Biochemist: The target is the thiamine biosynthesis protein ThiS from a Rhodospirillaceae bacterium: MSSEKTILLRINGKAGEYVACDLLALVAEYGLDPTRRGLACALNDEVVPHEAWRQTPVKHGDKVEIVRPLAGG

The starting antibody Fv, numbered sequentially along its heavy chain (HC) and light chain (LC), is: VH: QVQLVQSGAEVKKPGSSVKVSCKASGGSLSVGDIIWVRQAPGQGLEWMGRINLLIGIKNYAQKFQGRVTITADKSTTTAYMELSSLRSEDTAVYYCARRRFDGGSRVIADWGQGTLVTVSS VL: DIQMTQSPSTLSASVGDRVTITCRASQSIYDDLAWYQQKPGKAPKLLIYKADELESGVPSRFSGSGSGTEFTLTISSLQPDDFATYYCQQYLLVTLTFGQGTKLEIK

The predicted pose of the binder on its target:
């Protein structure tokens, strides 16, 4: 019934509010398809392999880097 | 780019419900949020809620909590907004819209044509 | 929620005038501010995003400035096509909010 909880964190240096409990959901809420190849993520300066995204929690204040092929990476 | 096509205008009685559809087509960009905004005659824009088409996460504006239901059909890239217990003040044009990813910005750039819902009192 | 307050609510101006519309957020939204133009019977059209970035296809007489809580939209020399209603909108939060609008009318 009610809305999902939100968190404030930084993605690629930019602060924003997101509805996500893990990296996979965060990528989707950032507006990217998490099943697309070529995406890479780091959480707090540590690379997280794609297969671990669903099991990697995110929290308020985290720093996430997402590298996209179209953004020149 | 992405086209958003909405269902046609509706005339409803107070107390009933309306369900507006929004089909996304065209473009090659990944499908993200579908956002619903309404505008009563002579009034401003009012956000109602949104749904992420990939993972189904949704949020509603507090004003509409309990009366609005937003759903989606991923296979047809169509979102639906249903507003129940209609009153005359719900007479408005209902818009769907999509966010564009742009360097970390989640700005709304693509709008549907709008659907007029008239609730005669 | 973040409240967005525009001023003025209505503005009368002539072709060739320079006009400025302001938008104030109830708390900092950094630069996550968009401006839209809307003509009667039409969907809103994006003009400015990221407070000061001009959307492709929008004439260069439109500009935006500001950050934090105070923002402006400026039209440097009004043209007949510019008489419309303008809305600011924050997109920092999941809950999106719009200013109440500024109707720009021909004097």
């Amino acid at each position: 019934m009610s809305s999902e909880k939100t968190i404030l964190l930084r993605i690629n240096g930019k602060a924003g509010e997101y509805v996500a409990c893990d990296l996979l959901a965060l990528v989707a809420e950032y507006g990217l398809d998490p099943t697309r190849r070529g995406l890479a993520c780091a959480l707090n300066d540590e690379v997280v392999p794609h297969e671990a995204w669903r099991q990697t929690p995110v929290k308020h204040g985290d720093k996430v880097e997402i590298v996209r092929p179209l953004a020149g990476g | 780019q992405v086209q958003l096509v909405q269902s046609g205008a509706e005339v409803k009685k107070p107390g009933s419900s309306v369900k507006v559809s929004c089909k996304a087509s065209g473009g090659s960009l990944s499908v993200g949020d579908i956002i619903w905004v309404r505008q009563a005659p002579g009034q401003g824009l009012e956000w109602m809620g949104r749904i992420n088409l990939l993972i189904g996460i949704k949020n509603y504006a507090q004003k509409f909590q309990g009366r609005v239901t937003i759903t989606a059909d991923k296979s047809t890239t169509t979102a639906y907004m249903e507003l129940s217990s209609l009153r005359s003040e719900d007479t408005a044009v209902y818009y769907c819209a999509r966010r564009r990813f742009d360097g970390g910005s989640r700005v709304i750039a693509d709008w549907g044509q709008g659907t007029l819902v008239t609730v005669s009192s | 929620d973040i409240q967005m307050t525009q001023s003025p609510s209505t503005l009368s101006a002539s072709v060739g005038d320079r006009v400025t519309i302001t938008c104030r957020a109830s708390q900092s939204i950094y630069d996550d501010l968009a401006w839209y133009q809307q003509k009667p019977g039409k969907a809103p059209k994006l003009l400015i995003y990221k407070a000061d970035e001009l959307e492709s296809g929008v004439p260069s007489r439109f500009s935006g400035s500001g950050s934090g809580t105070e923002f402006t939209l400026t039209i440097s020399s009004l043209q007949p096509d510019d008489f419309a209603t303008y809305y600011c909108q924050q997109y920092l939060l999941v809950t999106l909010t719009f200013g109440q609008g500024t109707k720009l009318e021909i004097k």

Structural biologist: All the structures and binding outcomes we discuss are computed predictions rather than measurements.

Biochemist: Does predicted binding survive HC R99->F intact?

Structural biologist: No, it weakens sharply. HC R99, in CDR-H3, has no steady contact with the target, yet the phenylalanine variant cannot be placed reliably. Direct contacts don't explain this; the arginine may support the loop's shape or the local charge balance.

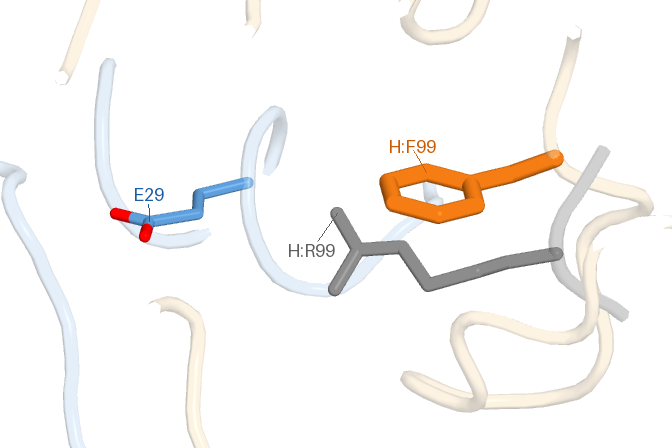
HC R99->F near target E29, with the old side chain gray, the new one orange and the target blue. These views use one predicted model apiece and draw its polar contacts as dashes; the text follows the consensus of the predictions, so the two can differ.

Biochemist: Is modelled binding lower or higher after HC R50->F/HC N52->D/HC N59->F/LC L93->F?

Structural biologist: Much lower, with no dependable bound structure. In the parent's CDR-H2, R50 forms a salt bridge with target E29, N52 hydrogen-bonds to E29 and the target A28 backbone, and N59 only grazes the surface. LC L93, in CDR-L3, rests on target E17. Removing a positive charge and adding a negative one beside E29 is a plausible cause, but the four mutations aren't separated here.

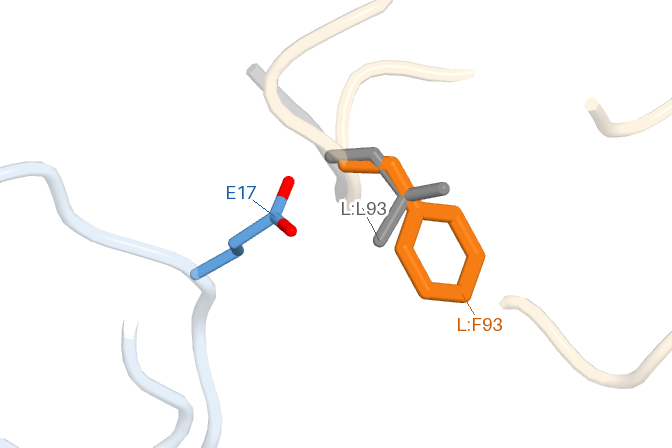
LC L93->F beside target E17, with the variant laid onto the parent's pose.

Biochemist: Is HC R106->Y expected to increase affinity?

Structural biologist: No; a large decrease is expected. This CDR-H3 arginine hydrogen-bonds to the backbone of target E17 and lies against target Y18. With tyrosine, no convincing complex emerges. I infer that a rigid, neutral ring cannot reproduce the reach and hydrogen bonding of the long, charged side chain.

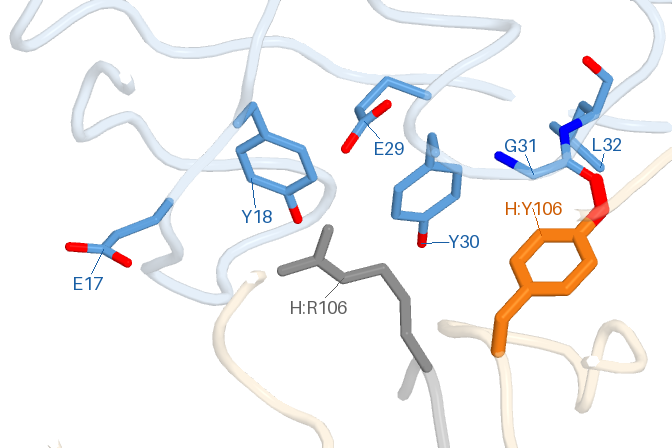
HC R106->Y with target E17, Y18 and E29 through L32.

Biochemist: How does HC N59->S look for binding?

Structural biologist: Promising: predicted binding improves, and this becomes the parent. The CDR-H2 asparagine brushes target S3, E4 and V19, whereas serine brushes only V19. HC I57 also loses its packing on target E4, and HC Y60 its backbone hydrogen bond to target S3. These losses don't explain the gain, though they suggest that those contacts near the target's N-terminus are dispensable.

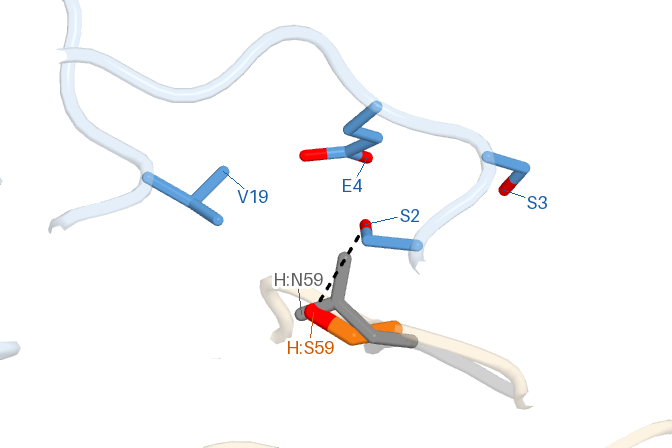
HC N59->S with target S2, S3, E4 and V19.

Biochemist: In terms of binding, is HC S28->T an improvement or a regression over the parent?

Structural biologist: Neither; it is predicted to perform on par. Neither residue makes a lasting target contact from this CDR-H1 position, so the extra methyl group presumably has nothing to engage. The parent keeps serine.

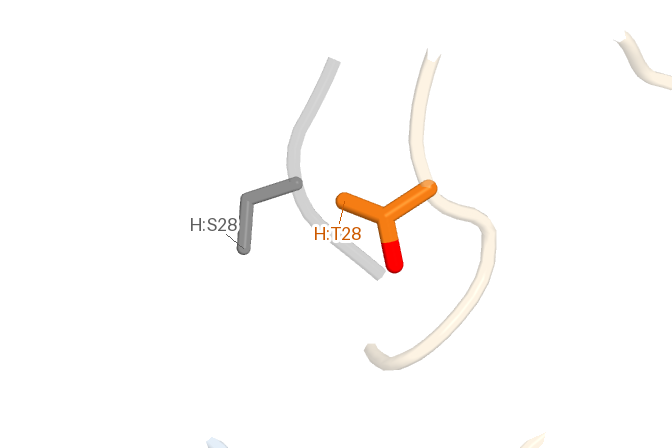
HC S28->T, with no target residue near enough to draw.

Biochemist: Is the HC F101->N variant a stronger or weaker binder than the parent?

Structural biologist: Stronger in the prediction, and it is carried forward. In the parent, this CDR-H3 phenylalanine only skims target G31; asparagine skims G31 and L32. Elsewhere, HC R99 gains hydrogen bonds to the backbone of target E29 and Y30, while LC Y30 loses its packing on target A15 and LC D31 its salt bridge to target K14. A more polar residue may let the loop settle better against the target's backbone.

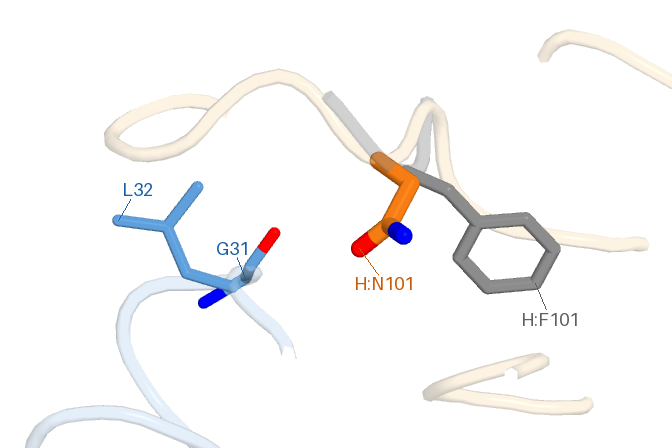
HC F101->N beside target G31 and L32.

Biochemist: Does binding survive LC L93->R intact?

Structural biologist: Yes, predicted binding is about the same, so the parent stands. Arginine keeps leucine's packing on target E17 and adds a salt bridge to it. HC V31 and HC R106 gain contacts too, but HC R99 loses its hydrogen bonds to the target backbone, as does HC G104. The gains and losses may simply cancel.

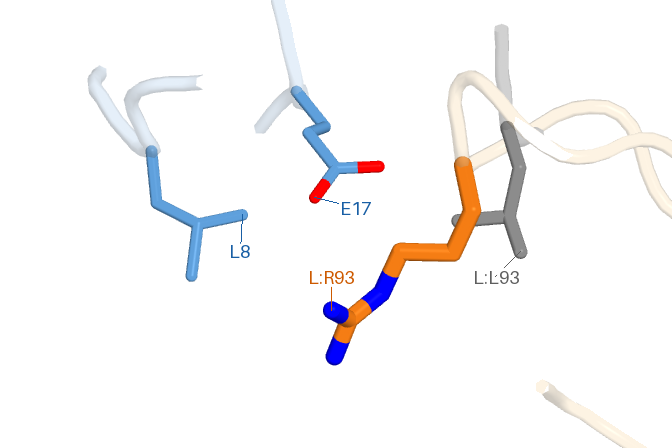
LC L93->R with target L8 and E17.

Biochemist: Is binding lower or higher after HC N52->Y/HC G103->L/HC R106->N/LC D32->Y?

Structural biologist: Far lower, as modelled, and the variant has no trustworthy placement. In the parent, HC N52 hydrogen-bonds to target A28 and E29, HC R106 bonds to the target E17 backbone, and LC D32 in CDR-L1 pairs with target K14. HC G103 lightly touches the region around target G31. The step replaces those polar partners and adds bulk at a glycine, so I can't single out a culprit.

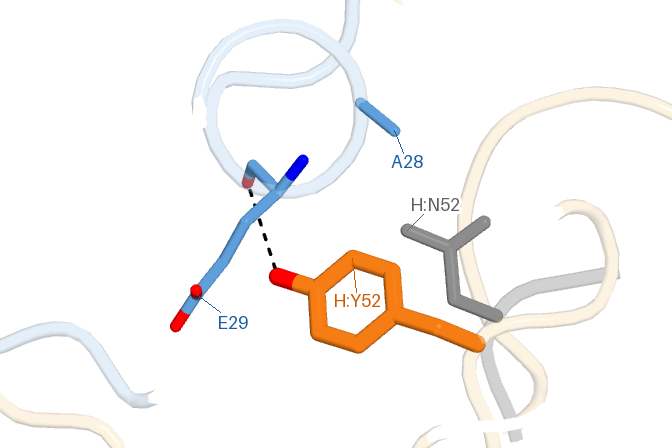
HC N52->Y beside target A28 and E29.

Biochemist: Is HC I57->W expected to increase affinity for the target?

Structural biologist: No; a steep drop is expected. The CDR-H2 isoleucine sits against target V19 and E29, and the tryptophan variant finds no well-defined binding mode. The indole is probably too large for that space and may disturb the neighbouring polar contacts to E29.

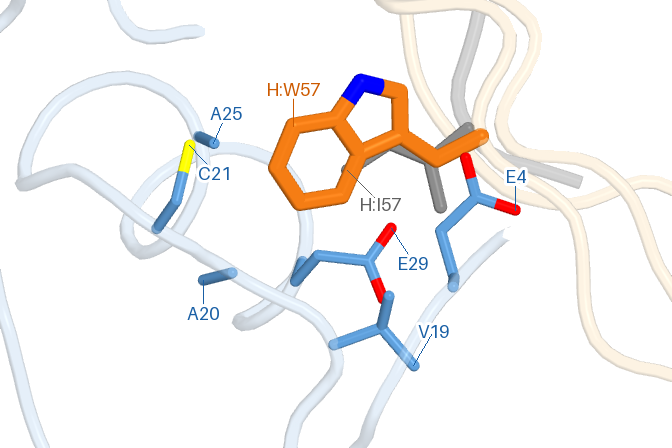
HC I57->W with surrounding target residues, including V19, A25 and E29.

Biochemist: How does HC S105->E/HC A109->D/LC D32->S/LC L93->R look for binding?

Structural biologist: Promising: computed binding improves, and all four mutations enter the parent. In CDR-H3, S105 has no steady target contact, but glutamate lies against target K14 and forms a salt bridge with it. LC D32->S trades its own salt bridge to K14 for a hydrogen bond. LC R93 adds a salt bridge to target E17, while HC position 109 makes no lasting contact before or after.

HC N101 now packs against target Y30 and hydrogen-bonds to its backbone, and HC R106 gains packing on target Y18. HC R99 and HC G104 lose their bonds to the target backbone. Engaging the lysine from both chains is an attractive explanation, but this step doesn't isolate it.

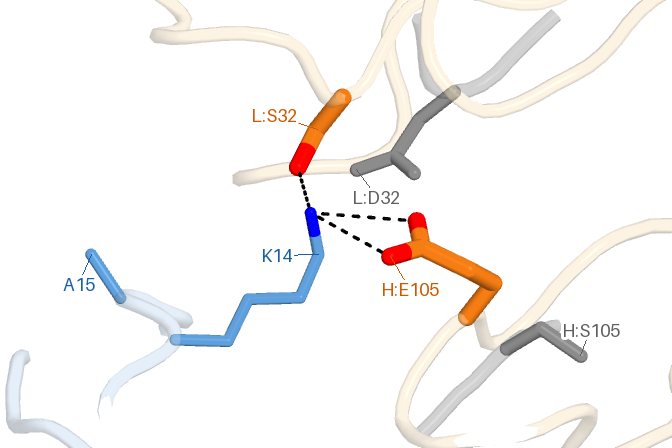
LC D32->S and HC S105->E with target K14 and A15.

Biochemist: For binding, is HC R50->K an improvement or a regression over the parent?

Structural biologist: Neither; the prediction puts them level, and arginine stays. Lysine preserves the salt bridge to target E29, and HC R106 picks up a hydrogen bond to target Y18. That suggests the positive charge at HC position 50 matters more than the exact group carrying it.

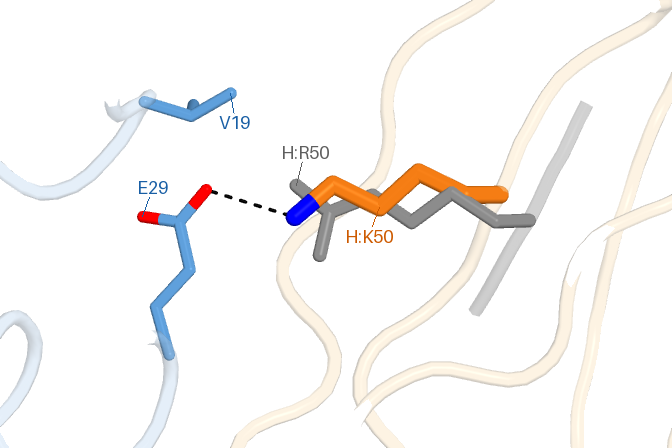
HC R50->K with target V19 and E29.

Biochemist: Is the HC N101->Y variant a stronger or weaker binder than the parent?

Structural biologist: Neither, about on par in the model, so it isn't kept. Tyrosine still lies against target Y30 but lacks asparagine's hydrogen bond to that residue's backbone. The bond therefore seems optional, and a ring is tolerated in this parent. The earlier gain from replacing phenylalanine may reflect polarity or loop context more than size.

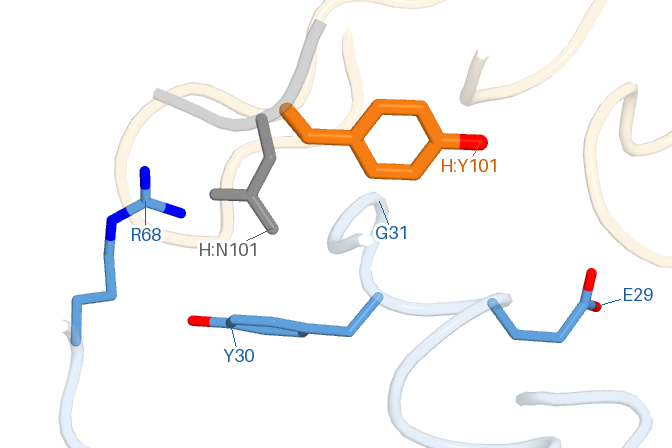
HC N101->Y with target E29, Y30, G31 and R68.

Biochemist: Does binding survive HC V31->E intact?

Structural biologist: Yes, it is predicted to be intact but no better, and valine stays. This CDR-H1 valine rests on target G31 and D33, whereas glutamate only grazes G31. HC L54 gains packing on target G31 and L32, and LC L92 on target L8, which may compensate.

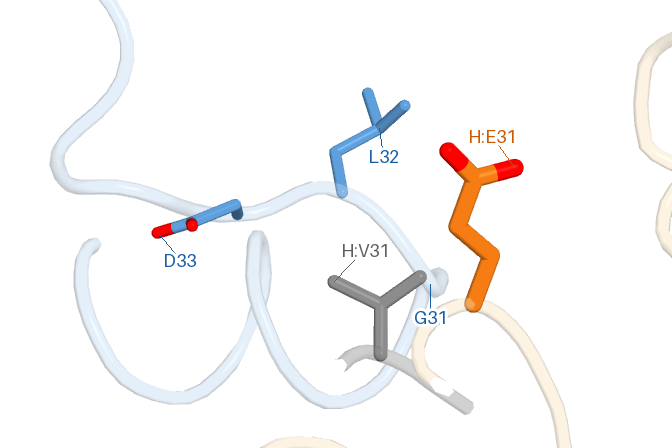
HC V31->E beside target G31, L32 and D33.

Biochemist: Is binding lower or higher after LC R93->L?

Structural biologist: Neither; computed binding is essentially the same, and the parent retains arginine. Leucine gives up the salt bridge to target E17 but still packs against it. This agrees with the earlier swap in the other direction, and suggests that the gain from the combined step owes more to its other three mutations.

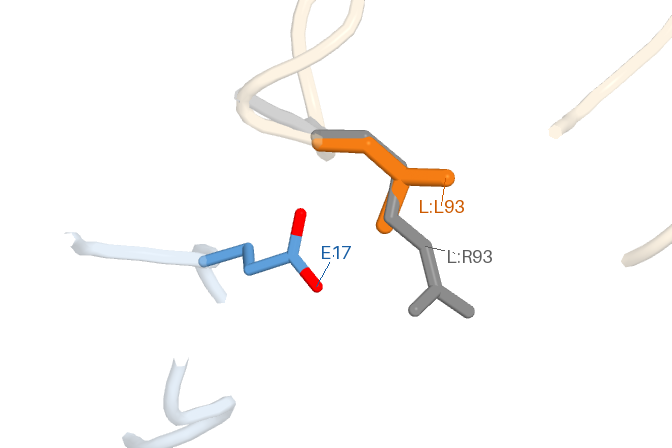
LC R93->L beside target E17.

Biochemist: Is HC V31->H expected to increase affinity?

Structural biologist: No; no real change is expected, so the parent holds. Histidine replaces valine's packing on target G31 and D33 with a glancing touch on G31. HC L54 again picks up target G31 and L32, and HC R106 hydrogen-bonds to target Y18. With quite different side chains faring alike, this position looks permissive.

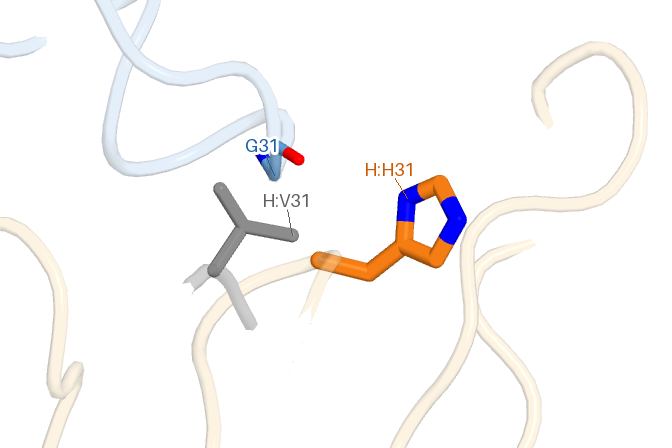
HC V31->H near target G31, with the parent laid onto the variant's pose.

Biochemist: How does HC G104->D/HC E105->V/HC R106->Y/LC D31->K look for binding?

Structural biologist: Poor; predicted binding deteriorates greatly, leaving no credible bound arrangement. In the parent, HC E105 and LC D31 both form salt bridges with target K14, and HC G104 brushes target K14 and Y30. HC R106 bonds to the target E17 backbone and packs against target Y18 and Y30. Losing both acids and putting a lysine near K14 is probably unfavorable, but HC R106->Y is already damaging alone in the starting design and could account for the loss.

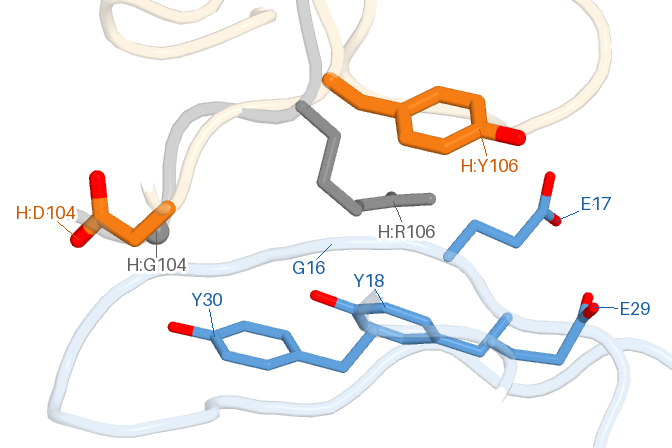
HC R106->Y and HC G104->D with target G16, E17, Y18, E29 and Y30, the variant laid onto the parent's pose.

Biochemist: Which design comes out best overall?

Structural biologist: The one carrying HC N59->S/HC F101->N/HC S105->E/HC A109->D/LC D32->S/LC L93->R. It is predicted to bind far better than the start, with a confidently modelled interface. Its sequence is: VH: QVQLVQSGAEVKKPGSSVKVSCKASGGSLSVGDIIWVRQAPGQGLEWMGRINLLIGIKSYAQKFQGRVTITADKSTTTAYMELSSLRSEDTAVYYCARRRNDGGERVIDDWGQGTLVTVSS VL: DIQMTQSPSTLSASVGDRVTITCRASQSIYDSLAWYQQKPGKAPKLLIYKADELESGVPSRFSGSGSGTEFTLTISSLQPDDFATYYCQQYLRVTLTFGQGTKLEIK

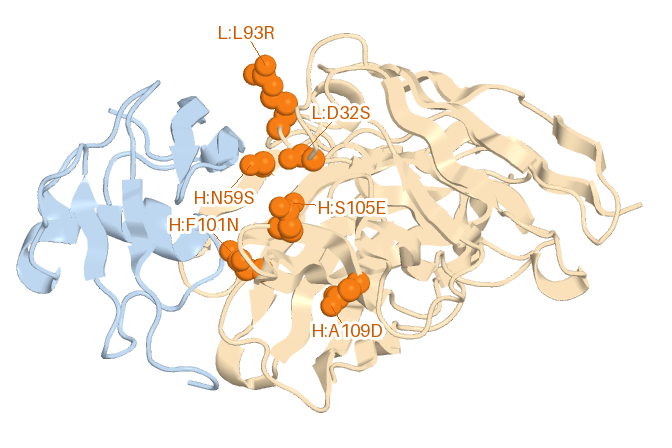
The whole final complex, with the target pale blue, the binder pale orange and side chains that differ from the start as orange spheres.

Biochemist: What does this target want from a binder?

Structural biologist: The predictions favor complementary partners at three places. At target E29, they favor a positive side chain at HC 50, either arginine or lysine, alongside the hydrogen-bonding HC N52 and a compact hydrophobic residue like HC I57. HC L54 and I55 add packing around target A28, though neither is varied here.

Along the target strand from A15 to V19, they favor keeping arginine at HC 106, while LC L92 and V94 hold target E17 through backbone hydrogen bonds. Either leucine or arginine supplies the packing at LC 93. Around target K14, they favor an acidic and polar set, HC E105, LC D31 and LC S32, whose individual contributions remain unresolved.

Serine is preferred to asparagine at HC 59, asparagine or tyrosine suits HC 101, and HC 28 and 31 tolerate the changes tried. The predictions argue against phenylalanine at HC 99, tyrosine at HC 106 and tryptophan at HC 57. Less directly, the combined steps warn against removing the charged partners of target E29 and K14 or adding like charges beside them.